Interviewer: A tyrosine near the N terminus stands out in this site on uL23, a protein of the bacterial large ribosomal subunit. We are comparing variants of an antibody Fv against it.

The target sequence is: MKNMYSVLQGPCLTEKANLQQEMGNKVVFKVHPDANKIEIRKAVESMFKVKVRDVKTVSMPGKQKRVGKHFGRTQDWKKAYVTLAEGEINFVDEL

The starting Fv is: VH: EVTLKESGPALVKPTQTLTLTCTFSGFSMDTPGAALGWIRQPPGKALEWLANIYIADTKVYNPSLKNRLTISKDTSKNQVVLTMTNMDPVDTATYYCARERFSMIDVWGQGTMVTVSS VL: DIQMTQSPSSLSASVGDRVTITCLASEDIYNLLAWYQQKPGKAPKLLIYAASNLQSGVPSRFSGSGSGTDYTLTISSLQPEDFATYYCQQNTELPLTFGGGTKVEIK

Predicted structure:
């Protein structure tokens, strides 16, 4: 069983994510690339005591990155757009 | 400032049930994304994760100890309680309360040493 | 369960030395790895999260690297206060599992 934080790896606090949150009670997360919508729903509801209406995911390709003296590629990742039916999620205290 | 403080008996006899209480301050269990849990460390040995409890009262346990562990919370007292049944001398360890947030354990209690012996 | 294998189990080094500690996971952990420092009689302290991110307040001589199954903690210039045991921990699946620890002794 995945760790709940392994499914949800952190909030996406980009300018685009902030606008979506304001427009529709949506929250955007960086999630494990192997996470499915059911796992994401369960994690969000358990971690934040909310009810999820909908989950949409987008797979994001890794970026080129220097690793020591080599060029490598970061691991692919997944973005999840979560729409809340009940409750709210506030990331003011997030690092 | 977030703090965690463990309390409970220092000495437990074999077969008895251990009850440990973690009293926390500086945050509420209603804080989004917070989980509290327990980790133990036998003397001179590695850390072993025991259990976590989340705001929605979801509870997860180390499968190797699942039948012996119960975790609960009392938000009115800012406490999380771990119960471990059928204690054995191999369970002698320091027991830590810990807070998990996004990928890591970011706050540890000071730990409480529990010795299991006749 | 994901097994975490740390090496070496102990080492001795001089102040100023570069120290490298390795952590090997039994399967891919997707960079969901933390490093902790534990001094005798104290609780562990978080140093590195998500494989390479330095926790606030941790000296910059500590760094983390790696991916997949292979991860490394590096102390670029060992200081006397770095005498401690270091643990890696995977956070990709339950049960959460820790490496066996690396004891760093100052010569």
């Amino acid at each position: 069983m995945k760790n709940m934080y392994s499914v949800l790896q952190g909030p996406c606090l980009t300018e685009k994510a902030n606008l979506q949150q304001e427009m529709g009670n949506k929250v955007v997360f960086k999630v494990h690339p192997d996470a499915n919508k059911i796992e994401i729903r369960k994690a969000v509801e358990s971690m934040f005591k909310v009810k999820v209406r909908d989950v949409k995911t987008v797979s994001m390709p890794g970026k080129q990155k220097r690793v020591g003296k080599h060029f490598g590629r970061t691991q692919d990742w997944k973005k999840a757009y979560v729409t809340l039916a009940e409750g709210e999620i506030n990331f003011v205290d997030e690092l | 400032e977030v703090t965690l403080k463990e309390s409970g008996p220092a000495l437990v006899k074999p077969t008895q049930t251990l009850t440990l209480t973690c009293t926390f301050s500086g945050f509420s269990m209603d804080t989004p994304g917070a989980a509290l849990g327990w980790i133990r460390q036998p003397p001179g040995k590695a850390l072993e994760w025991l259990a976590n409890i989340y705001i929605a009262d979801t509870k997860v346990y180390n499968p190797s100890l699942k039948n012996r562990l119960t975790i609960s919370k009392d938000t009115s007292k800012n406490q999380v309680v771990l119960t471990m049944t059928n204690m054995d001398p191999v369970d002698t360890a320091t027991y830590y309360c810990a807070r998990e947030r996004f990928s890591m354990i970011d706050v540890w209690g000071q730990g409480t040493m529990v010795t299991v012996s006749s | 369960d994901i097994q975490m294998t740390q090496s070496p189990s102990s080492l001795s080094a001089s102040v100023g030395d570069r120290v490298t500690i390795t952590c090997l996971a039994s399967e891919d952990i997707y960079n969901l790895l933390a490093w902790y420092q534990q001094k005798p009689g104290k609780a562990p302290k978080l140093l590195i999260y998500a494989a390479s991110n330095l926790q606030s307040g941790v000296p910059s001589r500590f760094s983390g690297s790696g991916s997949g199954t292979d991860y490394t903690l590096t102390i670029s210039s060992l200081q006397p206060e770095d005498f401690a045991t270091y643990y890696c921990q995977q956070n990709t699946e339950l049960p959460l599992t820790f490496g066996g620890g690396t004891k760093v002794e100052i010569k």

How does the antibody meet that tyrosine?

Designer: Every structure and binding effect discussed here is computed, and none is measured. Antibody residues carry HC or LC, for heavy or light chain, and unprefixed residues belong to the target. Numbering runs sequentially along each chain.

The tyrosine is Y5. HC E100 and HC F102 lie against it, and it forms backbone-mediated hydrogen bonds with HC G33 and HC E100. Nearby, LC CDR3 meets M1, N3 and S6, while HC CDR2 covers the end of a helix, from S46 to K49. Each mutant is compared with the parent, the best design up to that point.

Interviewer: What does LC L32Y/E93H do?

Designer: The predicted effect is about neutral, so the parent stays. LC L32, in CDR1, rests against S6. The tyrosine also reaches Q9 and H32, hydrogen bonding to Q9 and the backbones of S6 and H32. In CDR3, LC H93 settles against M1 and K2, which the glutamate only grazes. HC S103 gains a bond to the Y5 backbone, but HC R101 loses its salt bridge to E94. A richer set of contacts need not give a better design.

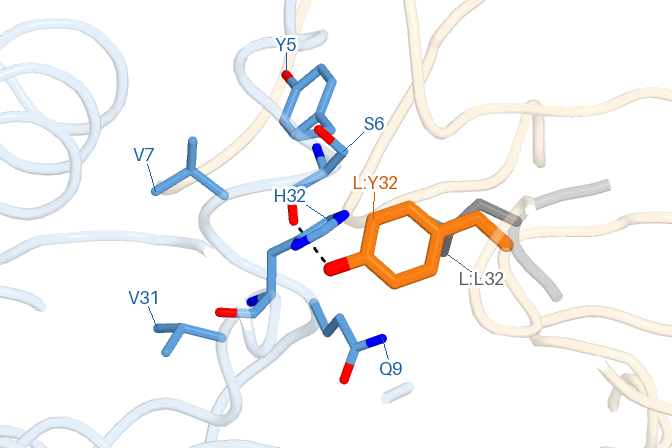
LC L32Y near target S6, Q9 and H32, with the old side chain gray, the new one orange and target residues blue. These views use one predicted model apiece and draw its polar contacts as dashes; some don't hold up in repeat predictions, and the text doesn't count them.

Interviewer: And HC G33Y/E100L?

Designer: That pair is disfavored by the calculation. In the parent, HC G33 in CDR1 hydrogen bonds to Y5 and the M47 backbone, and HC E100 in CDR3 bonds to N3 and Y5. The mutant has no reliable modelled placement. Tyrosine may crowd the glycine's space, and leucine lacks the glutamate's polar group, but neither can be blamed alone.

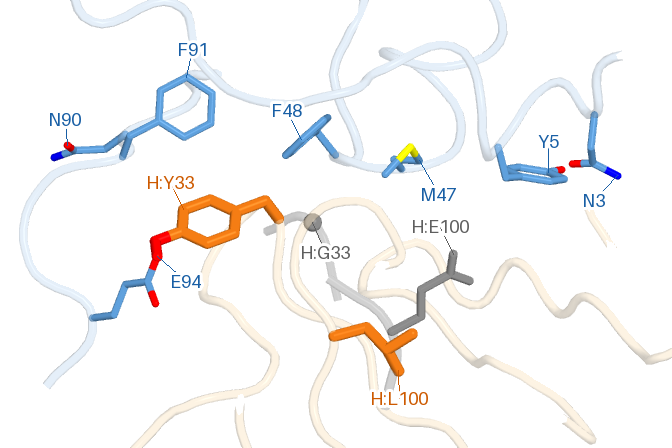
HC G33Y/E100L with target N3, Y5, M47 and F48.

Interviewer: How about LC L32I?

Designer: The calculation is essentially indifferent. Isoleucine keeps the leucine's contact with S6 and adds Q9, while HC A56 loses touch with K49. This position seems to accept differently shaped hydrophobic side chains, and leucine stays.

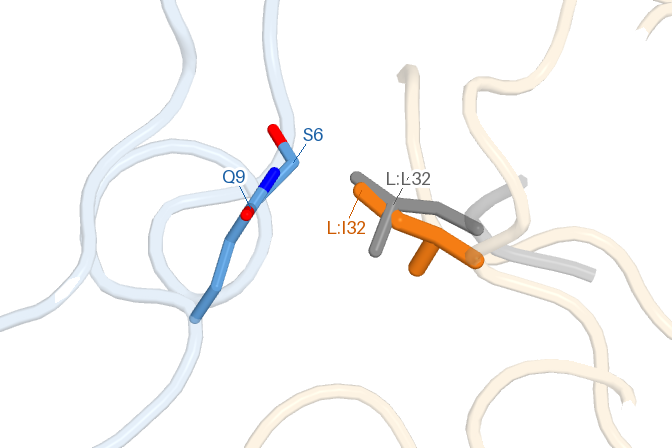
LC L32I beside target S6 and Q9.

Interviewer: What happens with HC A56E/LC D28T?

Designer: Together they are predicted to destabilize the complex. HC A56, in CDR2, shares a backbone hydrogen bond with S46 and fits against S46 and K49, whereas LC D28 in CDR1 has no persistent target contact. Glutamate might seem a natural partner for K49, yet it could be too large here. The mutant's geometry is too uncertain to confirm that, and the LC mutation may contribute.

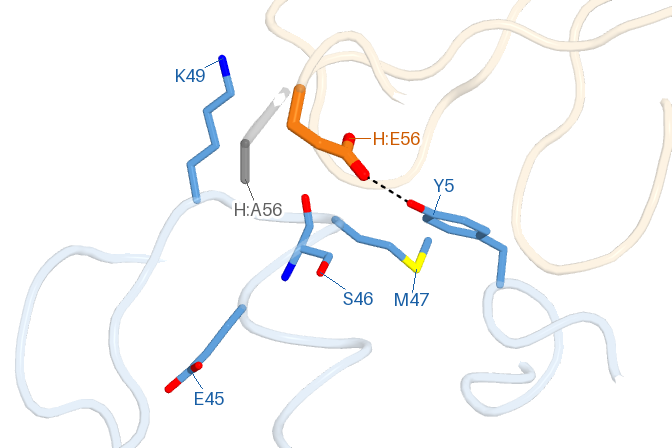
HC A56E near target E45, S46 and K49.

Interviewer: What about LC L96R?

Designer: The predicted effect is negative. This CDR3 leucine lies against N3, which already hydrogen bonds with both antibody chains. No dependable structure emerges for the arginine mutant, so it is only an inference that a long, charged side chain disturbs that arrangement.

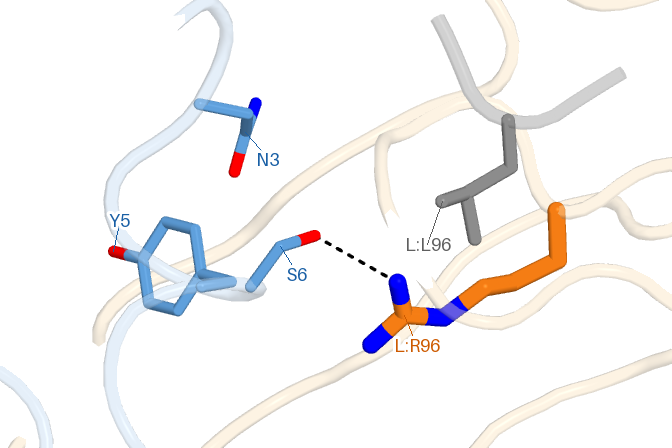
LC L96R with target N3, Y5 and S6.

Interviewer: How does HC A56G/F102W fare?

Designer: It is disfavored by the calculation. Glycine removes the methyl group beside S46 and K49 and makes the backbone more flexible. Tryptophan enlarges the CDR3 ring that spans Y5, Q9, G10 and P11. Either could be costly, but the mutant cannot be positioned with confidence, so its contacts are unknown.

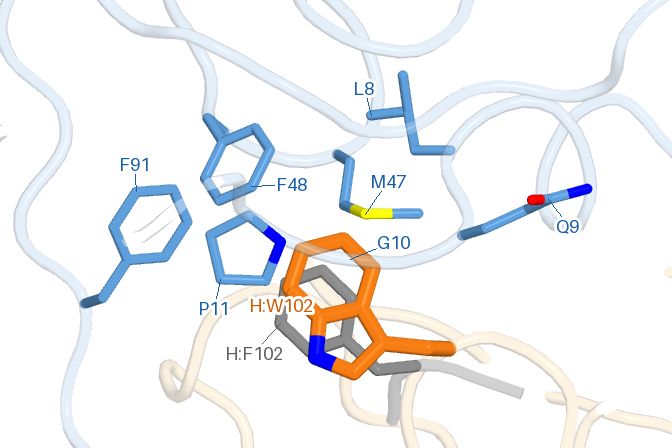
HC F102W near target Q9, G10, P11 and F48.

Interviewer: And HC F102I/LC E93W?

Designer: Predicted stability hardly changes, and the parent is kept. Isoleucine holds Y5 and Q9 but gives up G10 and P11, while LC W93 leans on K2, which the glutamate scarcely reaches. Elsewhere, packing grows at M4 and S6 and recedes at M47 and M1. Both mutations may be tolerated, or one may offset the other.

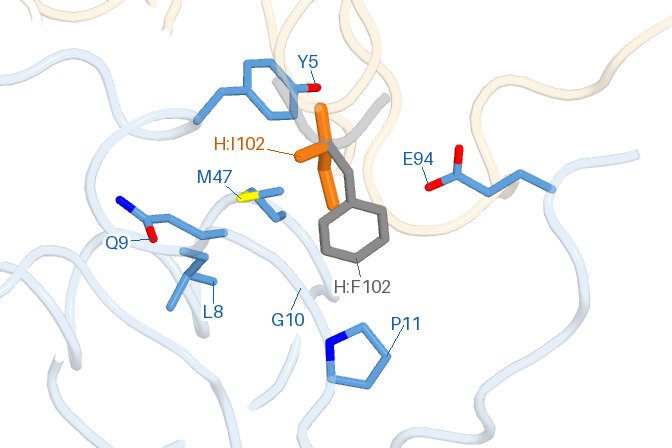
HC F102I with target Y5, Q9, G10 and P11.

Interviewer: What does LC N91H give?

Designer: It comes out roughly level in the calculation and is not carried forward. The CDR3 asparagine hydrogen bonds to N3, and histidine keeps a link through a backbone-mediated bond, which may explain the tolerance. LC Y30 gains contact with P33, and the salt bridge from HC R101 to E94 disappears.

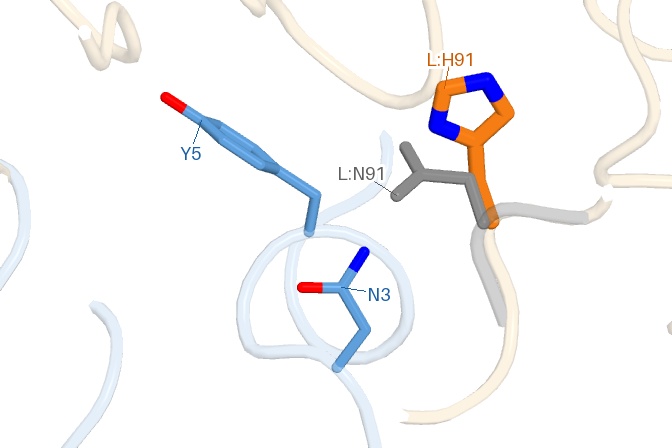
LC N91H beside target N3 and Y5.

Interviewer: What about HC I55P?

Designer: The predicted effect is positive and large, and this mutant becomes the parent. The CDR2 isoleucine contacts M47, F48 and K49, while proline keeps only M47 and K49. However, HC D30 now lies against K49 and forms a salt bridge with it. LC Y30 also picks up P33, though LC L94 loses its packing with M1. Proline is compact and restricts the backbone, so it may steady the loop while leaving room for the aspartate and lysine to meet.

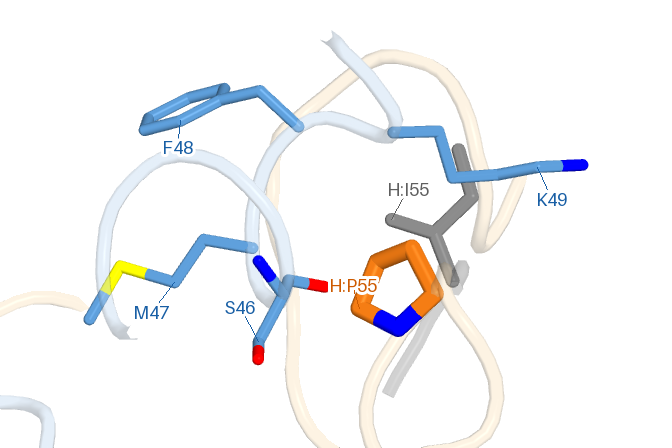
HC I55P with target S46, M47, F48 and K49.

Interviewer: How does HC P32S/LC T92D compare?

Designer: It is favored by the calculation, and both mutations are carried forward. In this parent, HC P32 in CDR1 sits against E94, whereas serine only brushes F48 and E94. In CDR3, LC D92 preserves the threonine's backbone-mediated bonds to N3 and S6 and adds a hydrogen bond to target H32. A carboxylate suits histidine, making that a plausible source of the gain, but neither mutation appears alone.

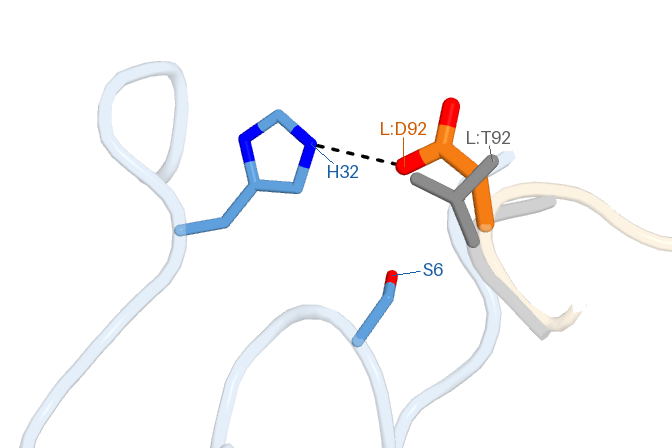
LC T92D beside target S6 and H32.

Interviewer: And HC P55W?

Designer: It is predicted to destabilize the complex, so proline stays. Tryptophan trades M47 for F48, keeps K49 and makes a backbone hydrogen bond with S46, while LC D92 gains a bond to S6. But K49 loses both its salt bridge to HC D30 and its contact with HC A56. The bridge is also absent with isoleucine, which suggests that larger side chains here interfere with the arrangement around K49.

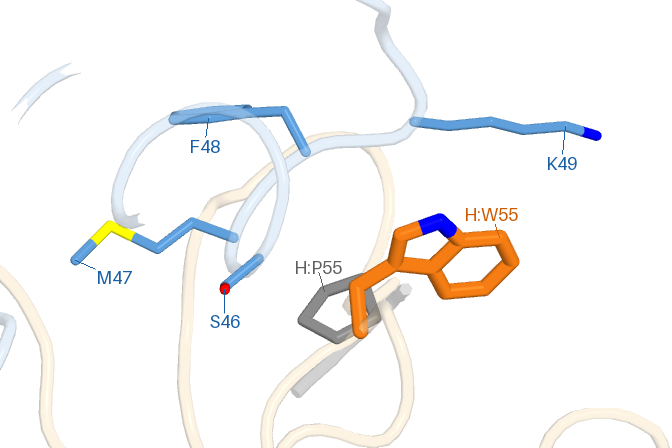
HC P55W with target S46, M47, F48 and K49.

Interviewer: What happens with HC S32N/LC L96N?

Designer: The calculation disfavors it. Where serine makes only glancing contact, HC N32 hydrogen bonds to D93 and the F91 backbone. LC N96 replaces packing against N3 with a hydrogen bond. Other HC contacts form along the target's C-terminal tail, but HC CDR2 loses packing at S46 and K49 and its backbone bond to S46. Engaging the tail may come at the expense of the helix, though the two mutations cannot be separated.

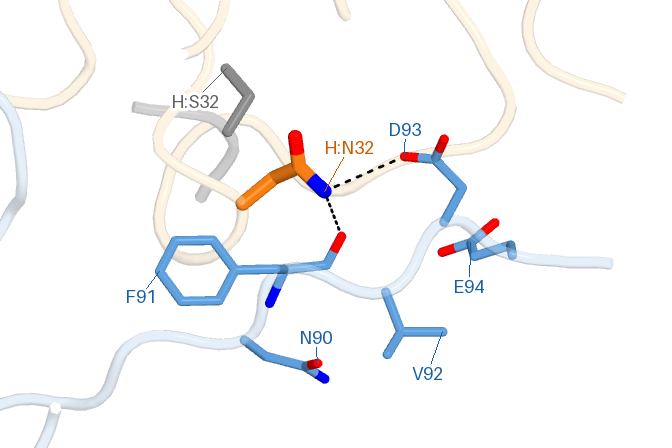
HC S32N near target N90, F91, D93 and E94.

Interviewer: How about HC R101T?

Designer: This one is predicted to stabilize the complex and becomes the parent. The CDR3 arginine forms a salt bridge with E94, which threonine gives up while only skimming Y5. Its neighbor HC F102 gains contact with M47. Perhaps the shorter side chain lets that ring seat better, and a bridge to a possibly mobile chain end is worth little.

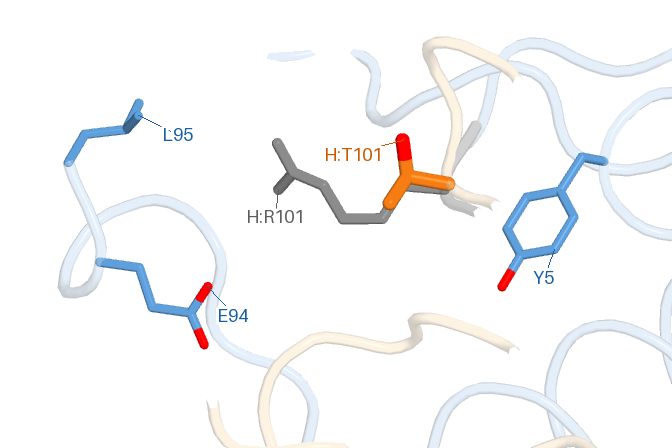
HC R101T with target Y5, E94 and L95.

Interviewer: What does LC L94N do?

Designer: The predicted effect is negligible, so leucine remains. Both residues, in CDR3, pair with the M1 backbone and rest against N3. Asparagine adds a hydrogen bond to N3, but LC N91 loses its own, which looks like an even exchange.

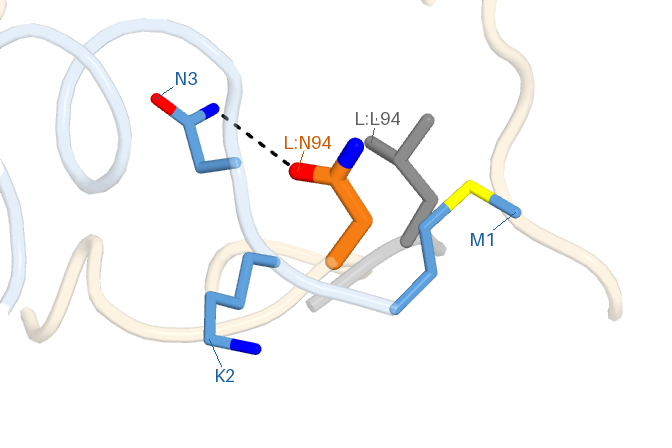
LC L94N beside target M1, K2 and N3.

Interviewer: And HC A35L?

Designer: It is strongly disfavored by the calculation. In the parent, this CDR1 alanine touches Y5 and makes a backbone-mediated hydrogen bond with it. Leucine still touches Y5, but that bond is gone, as is the one between HC E100 and Y5. HC T58 also loses packing with S46, and new contacts from HC Y54 to M47 and HC F102 to F29 do not compensate. The extra bulk probably pushes Y5 away from its hydrogen-bonding partners.

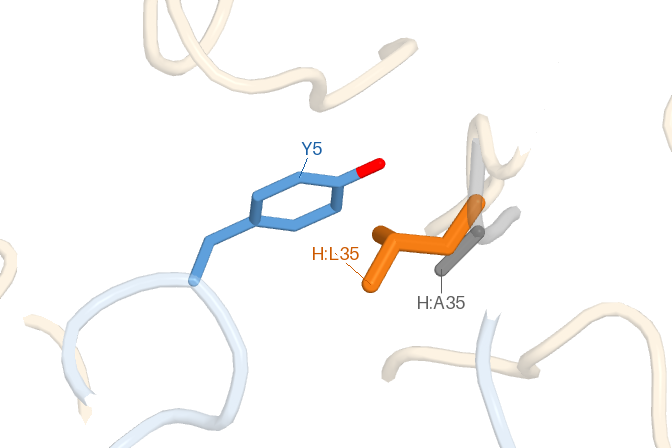
HC A35L beside target Y5.

Interviewer: How does HC T31H fare?

Designer: It is neither favored nor disfavored, and the parent stands. The CDR1 threonine hardly reaches E94, while histidine bonds to the F48 backbone and lies along K49. The contacts do not explain why this brings no predicted gain.

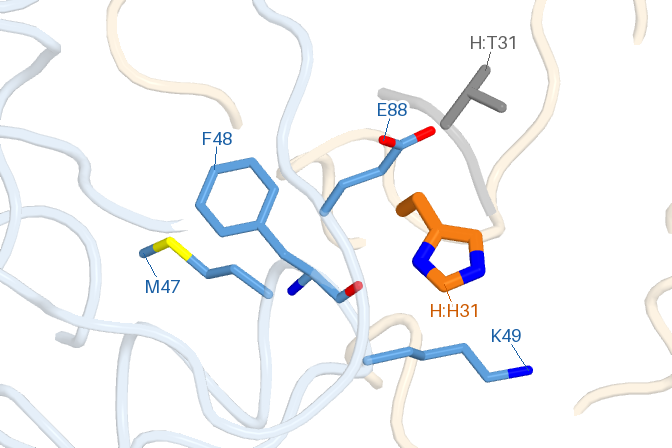
HC T31H near target M47, F48 and K49.

Interviewer: What about HC D30T?

Designer: Predicted stability is about the same, and aspartate is retained. Threonine loses the salt bridge and close contact with K49, staying at the fringe of M47, F48 and K49, and HC P55 loses K49 too. That cautions against crediting the bridge for the large effect of HC I55P. Loop shape may matter more.

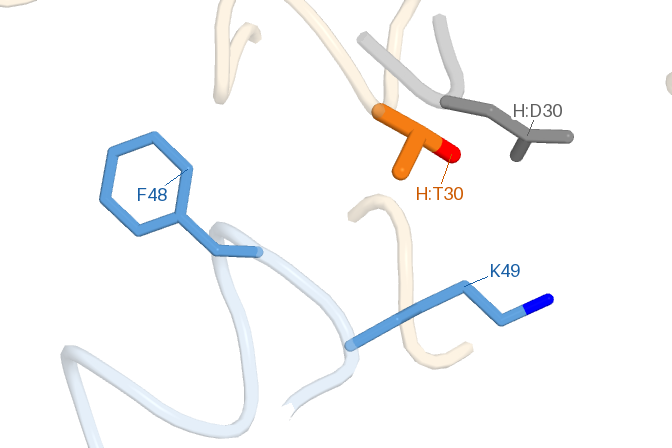
HC D30T beside target F48 and K49.

Interviewer: Which design ranks best overall?

Designer: The one carrying HC P32S/I55P/R101T and LC T92D. The calculation favors it over the start by a wide margin, and its interface is modelled with confidence.

Its sequence is: VH: EVTLKESGPALVKPTQTLTLTCTFSGFSMDTSGAALGWIRQPPGKALEWLANIYPADTKVYNPSLKNRLTISKDTSKNQVVLTMTNMDPVDTATYYCARETFSMIDVWGQGTMVTVSS VL: DIQMTQSPSSLSASVGDRVTITCLASEDIYNLLAWYQQKPGKAPKLLIYAASNLQSGVPSRFSGSGSGTDYTLTISSLQPEDFATYYCQQNDELPLTFGGGTKVEIK

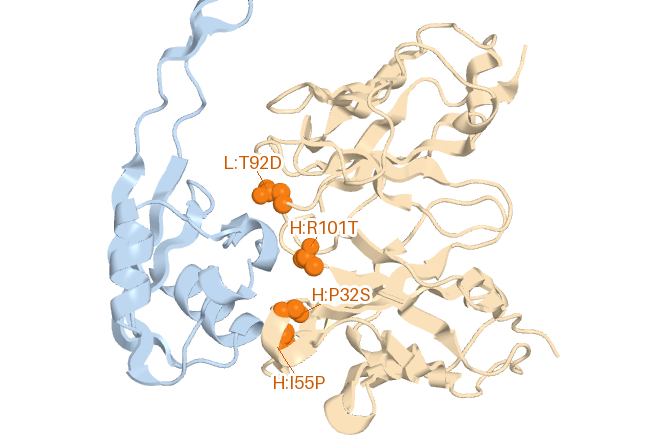
The whole final complex, with the target pale blue, the antibody pale orange and side chains that differ from the start as orange spheres.

Interviewer: What does this target want from a binder?

Designer: The predictions favor a close fit around Y5 with its hydrogen bonds intact. That means a small residue at HC 35 and, on the weaker evidence of paired mutations, glycine at HC 33, glutamate at HC 100 and a hydrophobic side chain such as phenylalanine at HC 102. At HC 101, threonine is preferred to arginine despite the lost salt bridge.

Against S46 to K49, they favor compact, rigid proline at HC 55, with HC Y54, HC A56 and HC T58 holding S46. Around N3, they favor keeping the backbone-mediated bonds of LC CDR3 and leucine at LC 96. Aspartate at LC 92, which reaches target H32, is favored together with serine at HC 32. HC 30 and 31 and LC 32, 91 and 94 appear more permissive.

The predictions argue against bulk at HC 35 or 55, arginine at LC 96, and new contacts that come at the expense of the hydrogen bonds at Y5 and S46.